# Editing a minibinder against a THUMP domain-containing protein

The target, a THUMP domain-containing protein from Agaricomycetes: MPASESKDKKRSYDGSENKTKKKKFRSDGTSIWTRPHVDGPGVWASCVRGKEKGAVGELYDVFESLASEMWPEEKSNDVDGGSDSEDSSNQKNSCHFSLEEQIASEVSAIKRPKRETRFANCKTNTQCVVFISCKPPVDPVELVVRHIKNIQETGVTRTRFIHRLVPVSGSCTANPLQIQSLCCSIFEPFFAKHGDKKFTYKIEPRVRNHTTMDRMTIIQTVAQCIPEGHTVSLTEPEIFILVEVFKSTFGVSIVEDYYALAKFNVTELAQKFDATGEESRVHKVQQGDDSGNSK

The starting binder, 78 residues long: MIEFLMSFYKIIAEEDEDEDDVKDYSMKLQKLIIMYVEWEKKGGGGDEEMEQAIEDKLKEVLPLFPILFREYLRRHNQ

The two are predicted to dock like this:
């Protein structure tokens, strides 16, 4: 009698009574969007307790702004199948429809849902932790790196509730076979893109609320997926293999300059700007106008 | 040997992962595991520098075992 037999019947009977799941499925949506959204590439974010909705809203605003700049959409293609296929004047379309006709309002409604679907909040069932899934062509690594570089250049975070970001290029269930499959699918294109270059690397694991795979087995499994010739460096690695395990979900990404990017810690970047020099730099500029007098 | 050290970590970290000695063991073991995996990818032989580096890292890990094992025994069975 295999142990999985009792497991096999686990849902047949009580699962039927928990057919509330299908009713909760309609009202619950959470079970659907939790699974599909988490399986994709995206960004984990830690945030202020109790401010998860605000954090999601801030991330949507920042990510939509950045994605529009980094991966502009072909708006005529997106809308073309809609109302203006007959005229084929899509370019004039935006000119004419901005004439405030009834069509303009319909176009804006269509555009708004389309742009908002590139990012989706996934339920984590945990305070202080949110996940924003990303759809192609958005690359979560490039997205987060760009955001952090913008903060480093300007001192402006555009967020109040976000502490740290962790991009993942894909997600899977945290078990050895799926981790191997996912890691190979992510690592192979990255290393192939770089030809014969051999990297020094560090695996940066973070494991929370997870008990089925121990940390060292996760590290070993990920390391086994890295092609031959690359060398571990804990001090000055050229690339970082970021591993995020949360509950039953494993995610991974490859990032350069992780430490120089402050490990994607938005709070520390904001504080460094305010506390040590950036806030003083603003006051110094005003002092310079005042006391220094450009003289 | 690597498998033994990993199994021991699993036992000691389950309750006290944040203890300083357990964290030190964890960091050193992590690097040892990765270095061993890299060595296996090269066919597991013929690179004396990798083998020496693995041995040197093992020499950093092994002294921690009796310290952590004694503490484990104290907490579980006296």
């Amino acid at each position: 009698m295999p142990a999985s037999e009792s497991k096999d019947k686990k849902r047949s009977y009580d699962g039927s009574e928990n057919k509330t799941k299908k009713k909760k499925f309609r009202s619950d949506g959470t079970s659907i969007w939790t699974r599909p959204h988490v399986d994709g590439p995206g960004v984990w974010a830690s945030c202020v307790r109790g401010k998860e909705k605000g954090a999601v809203g801030e991330l949507y605003d920042v990510f939509e702004s950045l994605a529009s700049e980094m991966w502009p959409e072909e708006k005529s293609n997106d809308v073309d199948g809609g109302s203006d296929s007959e005229d084929s004047s899509n370019q004039k379309n935006s000119c004419h429809f901005s004439l405030e006709e009834q069509i303009a309002s319909e176009v804006s409604a269509i555009k708004r849902p389309k742009r908002e679907t590139r990012f989706a909040n996934c339920k984590t069932n945990t305070q202080c932790v949110v996940f924003i899934s990303c759809k192609p062509p958005v690359d979560p690594v490039e997205l987060v790196v760009r955001h952090i570089k913008n903060i480093q250049e300007t001192g402006v975070t555009r967020t109040r509730f976000i502490h740290r970001l962790v991009p993942v290029s894909g997600s899977c269930t945290a078990n050895p076979l799926q981790i191997q499959s996912l890691c190979c699918s992510i690592f192979e294109p990255f290393f192939a893109k770089h030809g014969d270059k051999k990297f020094t690397y560090k695996i940066e694991p973070r494991v929370r609320n997870h008990t089925t795979m121990d940390r060292m087995t996760i590290i070993q499994t990920v390391a086994q997926c890295i092609p031959e010739g690359h060398t571990v460096s804990l001090t000055e690695p050229e690339i970082f293999i970021l591993v995020e395990v949360f509950k039953s979900t494993f995610g991974v990404s490859i990032v350069e300059d992780y430490y120089a990017l402050a490990k994607f810690n938005v709070t520390e970047l904001a504080q460094k700007f305010d506390a040590t020099g950036e806030e003083s730099r603003v006051h110094k500029v005003q002092q310079g106008d005042d006391s220094g007098n450009s003289k | 040997m690597i498998e033994f050290l990993m199994s021991f970590y699993k036992i000691i970290a389950e309750e006290d992962e944040d203890e300083d000695d357990v964290k030190d063991y964890s960091m050193k073991l992590q690097k040892l595991i990765i270095m061993y995996v890299e060595w296996e990818k090269k066919g597991g032989g013929g690179d004396e520098e990798m083998e020496q580096a693995i041995e040197d890292k093992l020499k950093e890990v092994l002294p921690l075992f009796p310290i952590l094992f004694r503490e484990y025994l104290r907490r579980h069975n006296q």

The target site combines a helix carrying Arg215, Met216, Ile219, Gln220, Ala223 and Gln224, the strand residues Tyr201 and Ile203, and loop residues from Ile226 to Leu234. The binder lays helix 2 across this surface, while helix 1 meets the area around Met216. All residues named here with numbers above 200 are the target's; the rest are the binder's.

Every structure and outcome here comes from prediction rather than measurement. Each design is made from the best one so far, called the working design.

## Design 1: Met35 to Phe, Val37 to Asn

Would you expect these edits to destabilise the binder–target complex?

Result: Yes, the complex is likely destabilised severely, so neither is kept. Val37 rests against Ala223 and Gln224, while Met35 only grazes Val232; the variant has no reliable placement. Polar Asn may suit the Ala223 surface poorly, or Phe may be too bulky, but their effects cannot be separated.

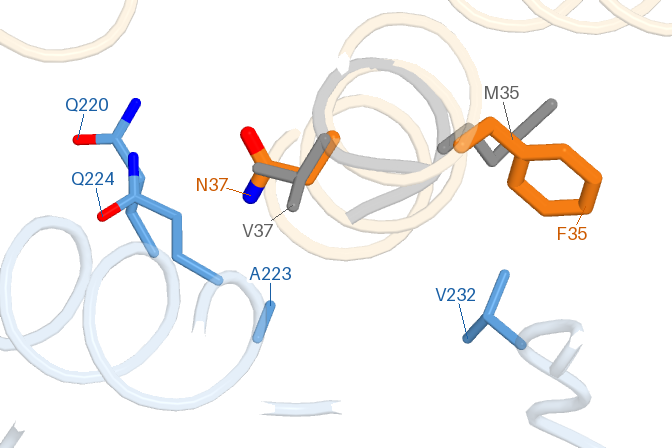
Met35 to Phe and Val37 to Asn overlaid on the earlier pose near Ala223, Gln224 and Val232, with old side chains gray, new ones orange and target residues blue. In every panel, a dashed line is a polar contact in that particular model; some don't hold up in repeat predictions, and the text doesn't count them.

## Design 2: Glu38 to Arg

What binding outcome do you expect from Glu38 to Arg?

Result: Binding is likely much impaired, and Glu stays. From helix 2, Glu38 hydrogen-bonds to Tyr201 and the Val232 backbone, and lies against Thr231. Its carboxylate accepts hydrogen bonds, whereas the Arg side chain donates them and probably cannot serve the same partners.

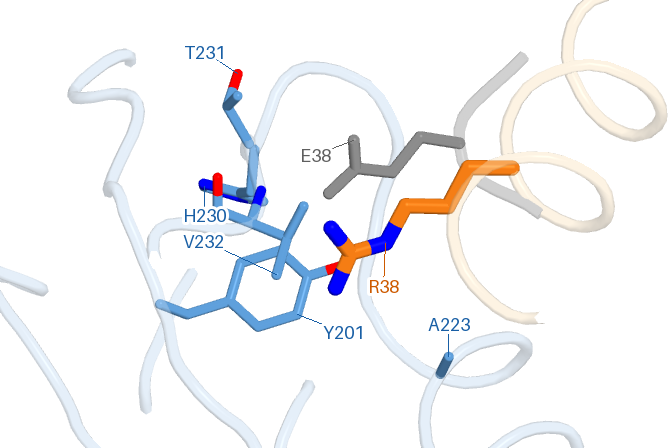
Glu38 to Arg overlaid on the earlier pose, with Tyr201, Thr231 and Val232.

## Design 3: Met27 to Glu

How should Met27 to Glu rank against the working design?

Result: About level in predicted binding, so the edit is not adopted. Neither side chain makes a lasting target contact from this helix 2 position, which may explain why the new charge is tolerated.

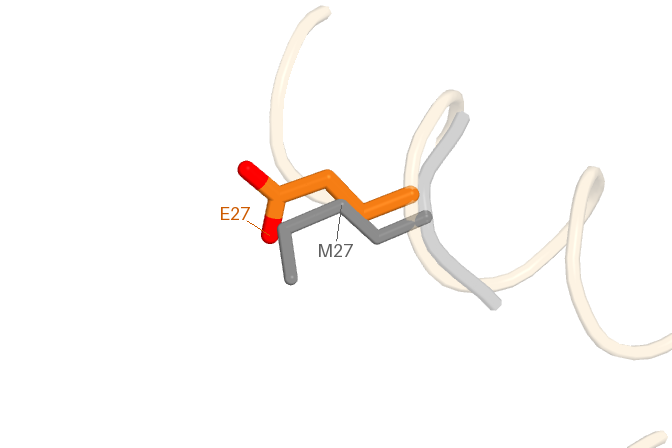
Met27 to Glu, with no target residue near enough to draw.

## Design 4: Ser26 to Glu

Would you expect Ser26 to Glu to destabilise the complex?

Result: Yes, a large loss of stability is predicted, and Ser stays. Ser26, on helix 2, just brushes Arg215 and Met216. Glu might seem a good partner for Arg215, yet no dependable bound arrangement emerges. Perhaps the longer, charged side chain fits badly beside Met216.

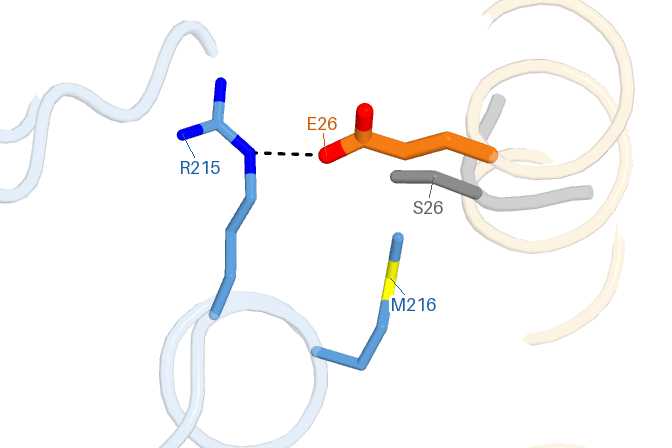
Ser26 to Glu beside Arg215 and Met216.

## Design 5: Glu38 to Tyr

What is the expected effect of Glu38 to Tyr on binding?

Result: Likely greatly impaired, so the edit is dropped. Tyr can form hydrogen bonds, but its bulky ring probably cannot position a hydroxyl to replace the carboxylate's bonds with Tyr201 and the Val232 backbone.

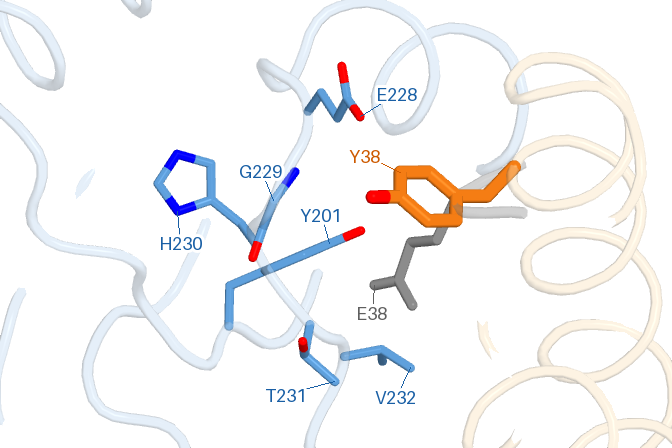
Glu38 to Tyr superimposed on the earlier pose, near Tyr201, Thr231 and Val232.

## Design 6: Lys42 to Asn

Where should Lys42 to Asn rank against the working design?

Result: Far below it in predicted binding, and Lys stays. Lys42, on helix 2, lies against Glu228 in the target loop. Shorter, neutral Asn may lose both reach and charge attraction, although its own contacts are uncertain.

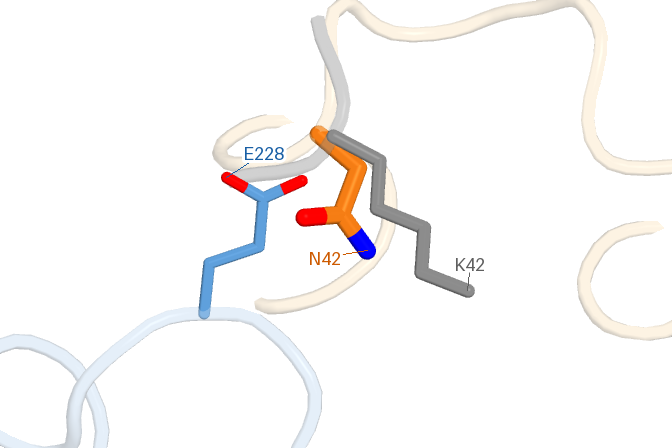
Lys42 to Asn overlaid on the earlier pose, beside Glu228.

## Design 7: Glu38 to Lys, Lys41 to Arg

Would you expect this pair to destabilise the complex?

Result: Yes, it is likely strongly destabilised, and both edits are discarded. Lys41, a helical turn beyond Glu38, hydrogen-bonds to the backbone of Ala223 and Ile226. Arg keeps the charge but has a broader tip, while Lys38 removes the carboxylate facing Tyr201. Either could contribute.

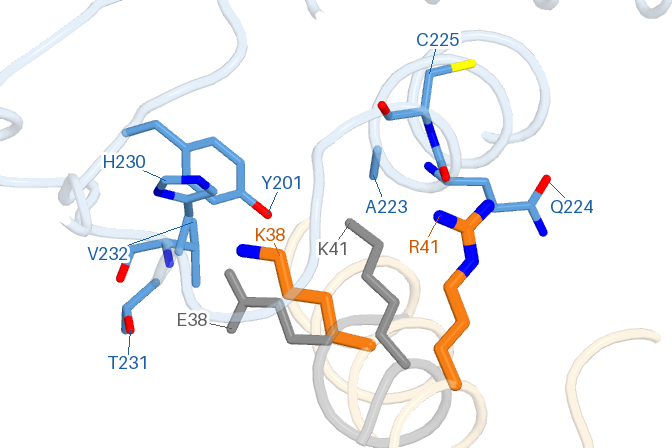
Glu38 to Lys and Lys41 to Arg laid onto the earlier pose, with Tyr201, Ala223, Gln224 and Val232.

## Design 8: Pro66 to Phe

What binding outcome do you expect from Pro66 to Phe?

Result: Likely improved, and Phe66 joins the working design. Neither residue makes steady contact with the target from this helix 3 position, so direct contacts do not explain the gain. Replacing proline may regularise the helix, or Phe may improve the binder's internal packing.

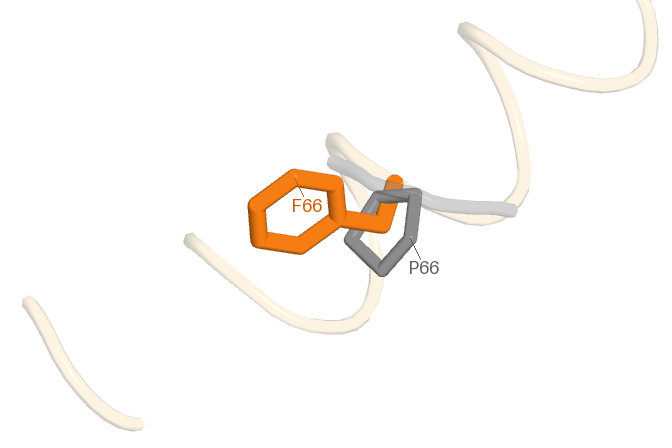
Pro66 to Phe, with no target residue close enough to show.

## Design 9: Met6 to Leu, Lys41 to Tyr

How should this variant rank against the working design?

Result: Far below it in predicted binding; neither edit is kept. In the working design, Met6 on helix 1 touches Met216 and Thr217, and Lys41 bonds to the Ala223 and Ile226 backbone. Tyr lacks the ammonium group suited to those carbonyls, a plausible cause, though branched Leu may also fit poorly.

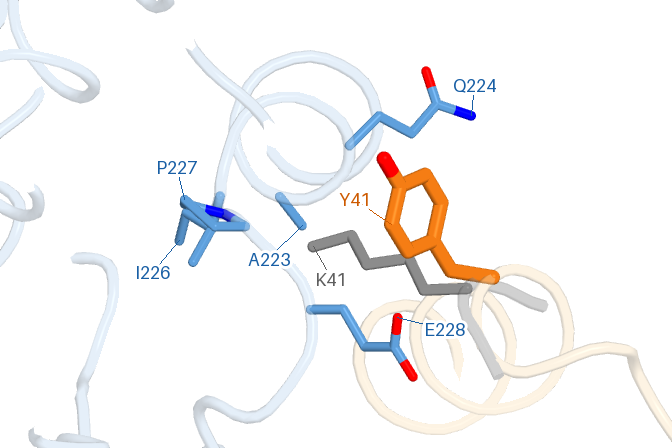
Lys41 to Tyr overlaid on the earlier pose, near Ala223, Gln224 and Ile226.

## Design 10: Glu38 to Lys

Would you expect Glu38 to Lys alone to destabilise the complex?

Result: Yes, the predicted loss is large, and Glu stays. The Lys side chain cannot accept hydrogen bonds from Tyr201 or the Val232 backbone. This edit could therefore account for design 7 by itself, leaving the effect of Arg41 unknown.

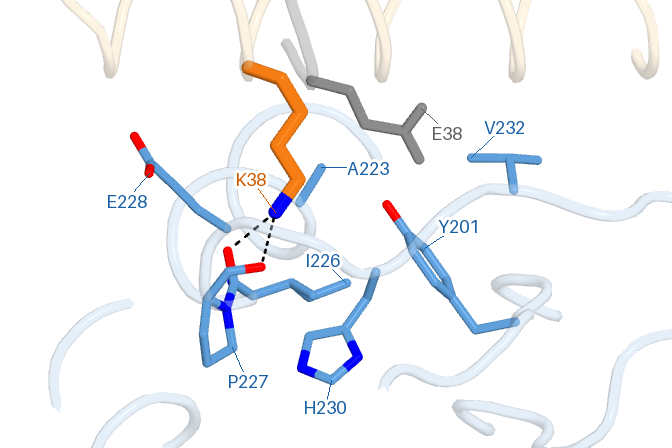
Glu38 to Lys with Tyr201, Glu228 and Val232.

## Design 11: Val37 to Tyr

What is the expected effect of Val37 to Tyr on binding?

Result: Likely severely impaired, so Val stays. Compact Val fits against Ala223 and Gln224, whereas the Tyr variant cannot be placed with confidence. The two helices may approach too closely to admit an aromatic ring.

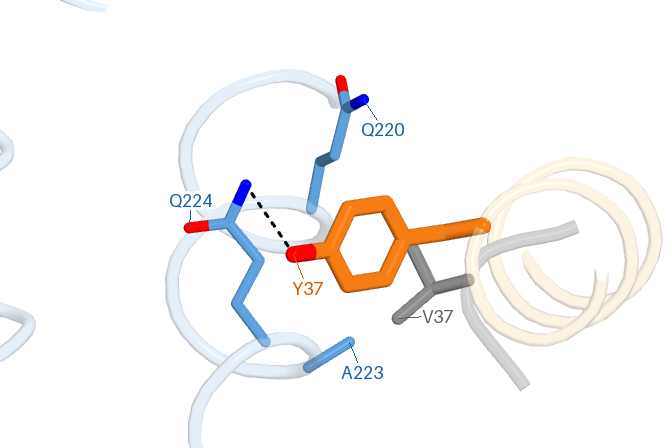
Val37 to Tyr beside Gln220, Ala223 and Gln224.

## Design 12: Met6 to Ile, Lys41 to Val

Where should this pair rank against the working design?

Result: Far below it in expected binding, and both edits are dropped. The Val side chain cannot make Lys41's hydrogen bonds to the target backbone, and Ile may disturb the packing at Met216 and Thr217. As in design 9, the two positions change together, so neither can be singled out.

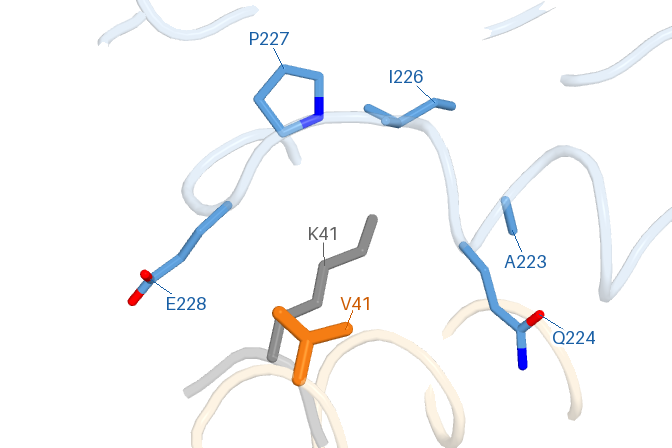
Lys41 to Val superimposed on the earlier pose, near Ala223, Gln224 and Ile226.

## Design 13: Glu38 to Arg

With Phe66 present, would you expect Glu38 to Arg to destabilise the complex?

Result: Yes, it is again likely much less stable, and Glu stays. The change in helix 3 apparently cannot make up for removing the carboxylate that engages Tyr201 and Val232.

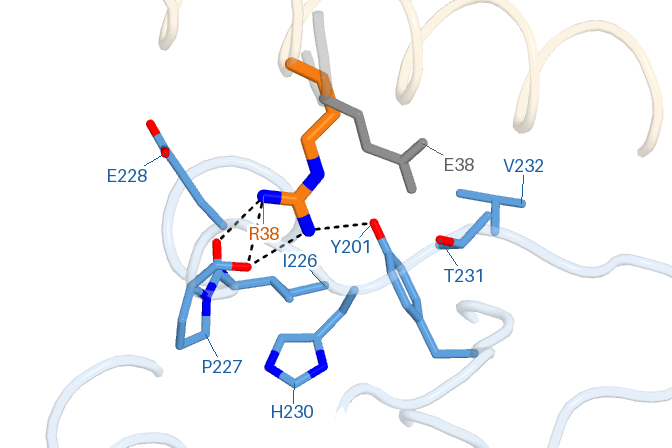
Glu38 to Arg with Tyr201, Glu228, Thr231 and Val232.

## Design 14: Ile33 to Lys

What binding outcome do you expect from Ile33 to Lys?

Result: Likely far weaker than the working design, so Ile stays. Ile33, on helix 2, nestles against Met216 and Gln220, and Met6, Tyr9 and Leu29 also gather around Met216. Lys would probably bury a charge in this largely nonpolar cluster.

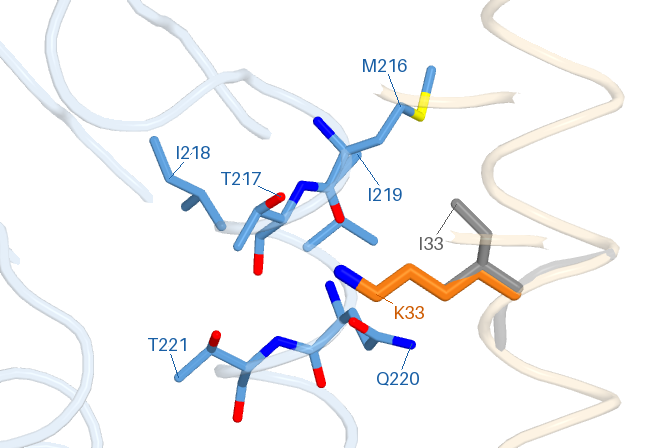
Ile33 to Lys overlaid on the earlier pose, with Met216, Ile219 and Gln220.

## Design 15: Lys31 to Ile

How should Lys31 to Ile rank against the working design?

Result: Above it in predicted binding, and Ile31 is carried forward. Both the old and new side chains lean on Val232 and Leu234 from helix 2. These partners are hydrophobic, so Ile plausibly covers them better without bringing a charge alongside.

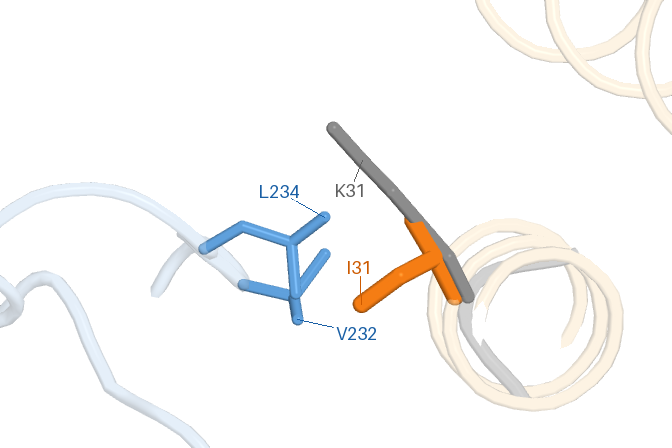
Lys31 to Ile beside Val232 and Leu234.

## Design 16: Met27 to Glu, Gln30 to Ser

Would you expect these edits to destabilise the complex?

Result: No, the complex is likely stabilised, and both are kept. On helix 2, Ser30 retains Gln30's contacts with Met216 and Ile219, while Glu27 now grazes Leu234. Glu27 alone makes little difference in design 3, hinting that the smaller residue at 30 fits better. However, the background differs and Ser30 is never tried alone.

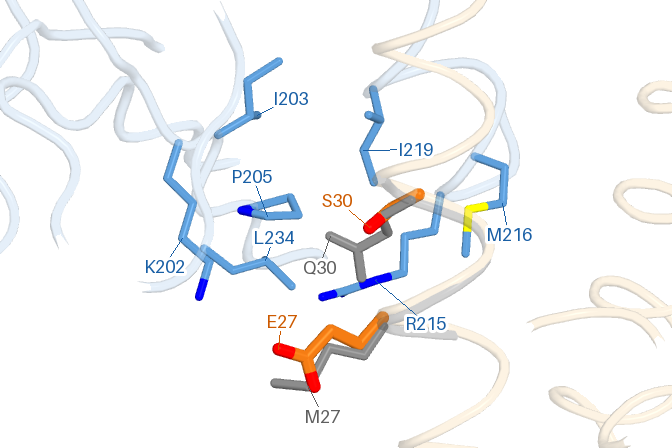
Met27 to Glu and Gln30 to Ser with Arg215, Met216, Ile219 and Leu234.

## The final design: Met27 to Glu, Gln30 to Ser, Lys31 to Ile, Pro66 to Phe

The best design overall, predicted to bind far better than the start: MIEFLMSFYKIIAEEDEDEDDVKDYSEKLSILIIMYVEWEKKGGGGDEEMEQAIEDKLKEVLPLFFILFREYLRRHNQ

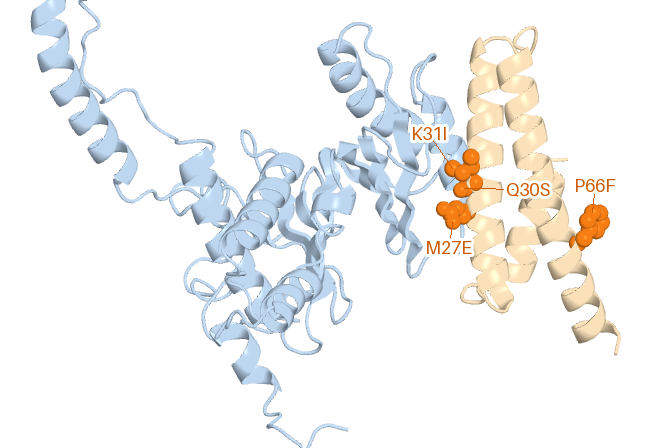
The final complex, with the target pale blue, the binder pale orange and side chains that differ from the start as orange spheres.

## What this target wants from a binder

The predictions favor a helix with a nonpolar face: Leu29 and Ile33 against Met216, supported by Met6 and Tyr9; compact Val37 against Ala223; and Ile rather than Lys at 31, against Val232 and Leu234. Ile34 sits centrally among Tyr201, Ile203, Ile219, Ala223 and Val232, although no edit tests it.

Beside that face, they favor specific polar groups. Glu38 supplies a carboxylate for Tyr201 and the Val232 backbone, and Lys42 a positive charge near Glu228. Lys41 bonds to the Ala223 and Ile226 backbone, though it is only ever edited alongside another position. Small serines suit positions 26 and 30, the latter in company with Glu27, and Phe is preferred to Pro at 66, away from the interface.

The predictions argue against Arg, Lys or Tyr at 38, Tyr at 37, Lys at 33, Glu at 26 and Asn at 42. Together, these suggest avoiding extra bulk or charge where the helices meet, and preserving the polar side chains that reach the target loop.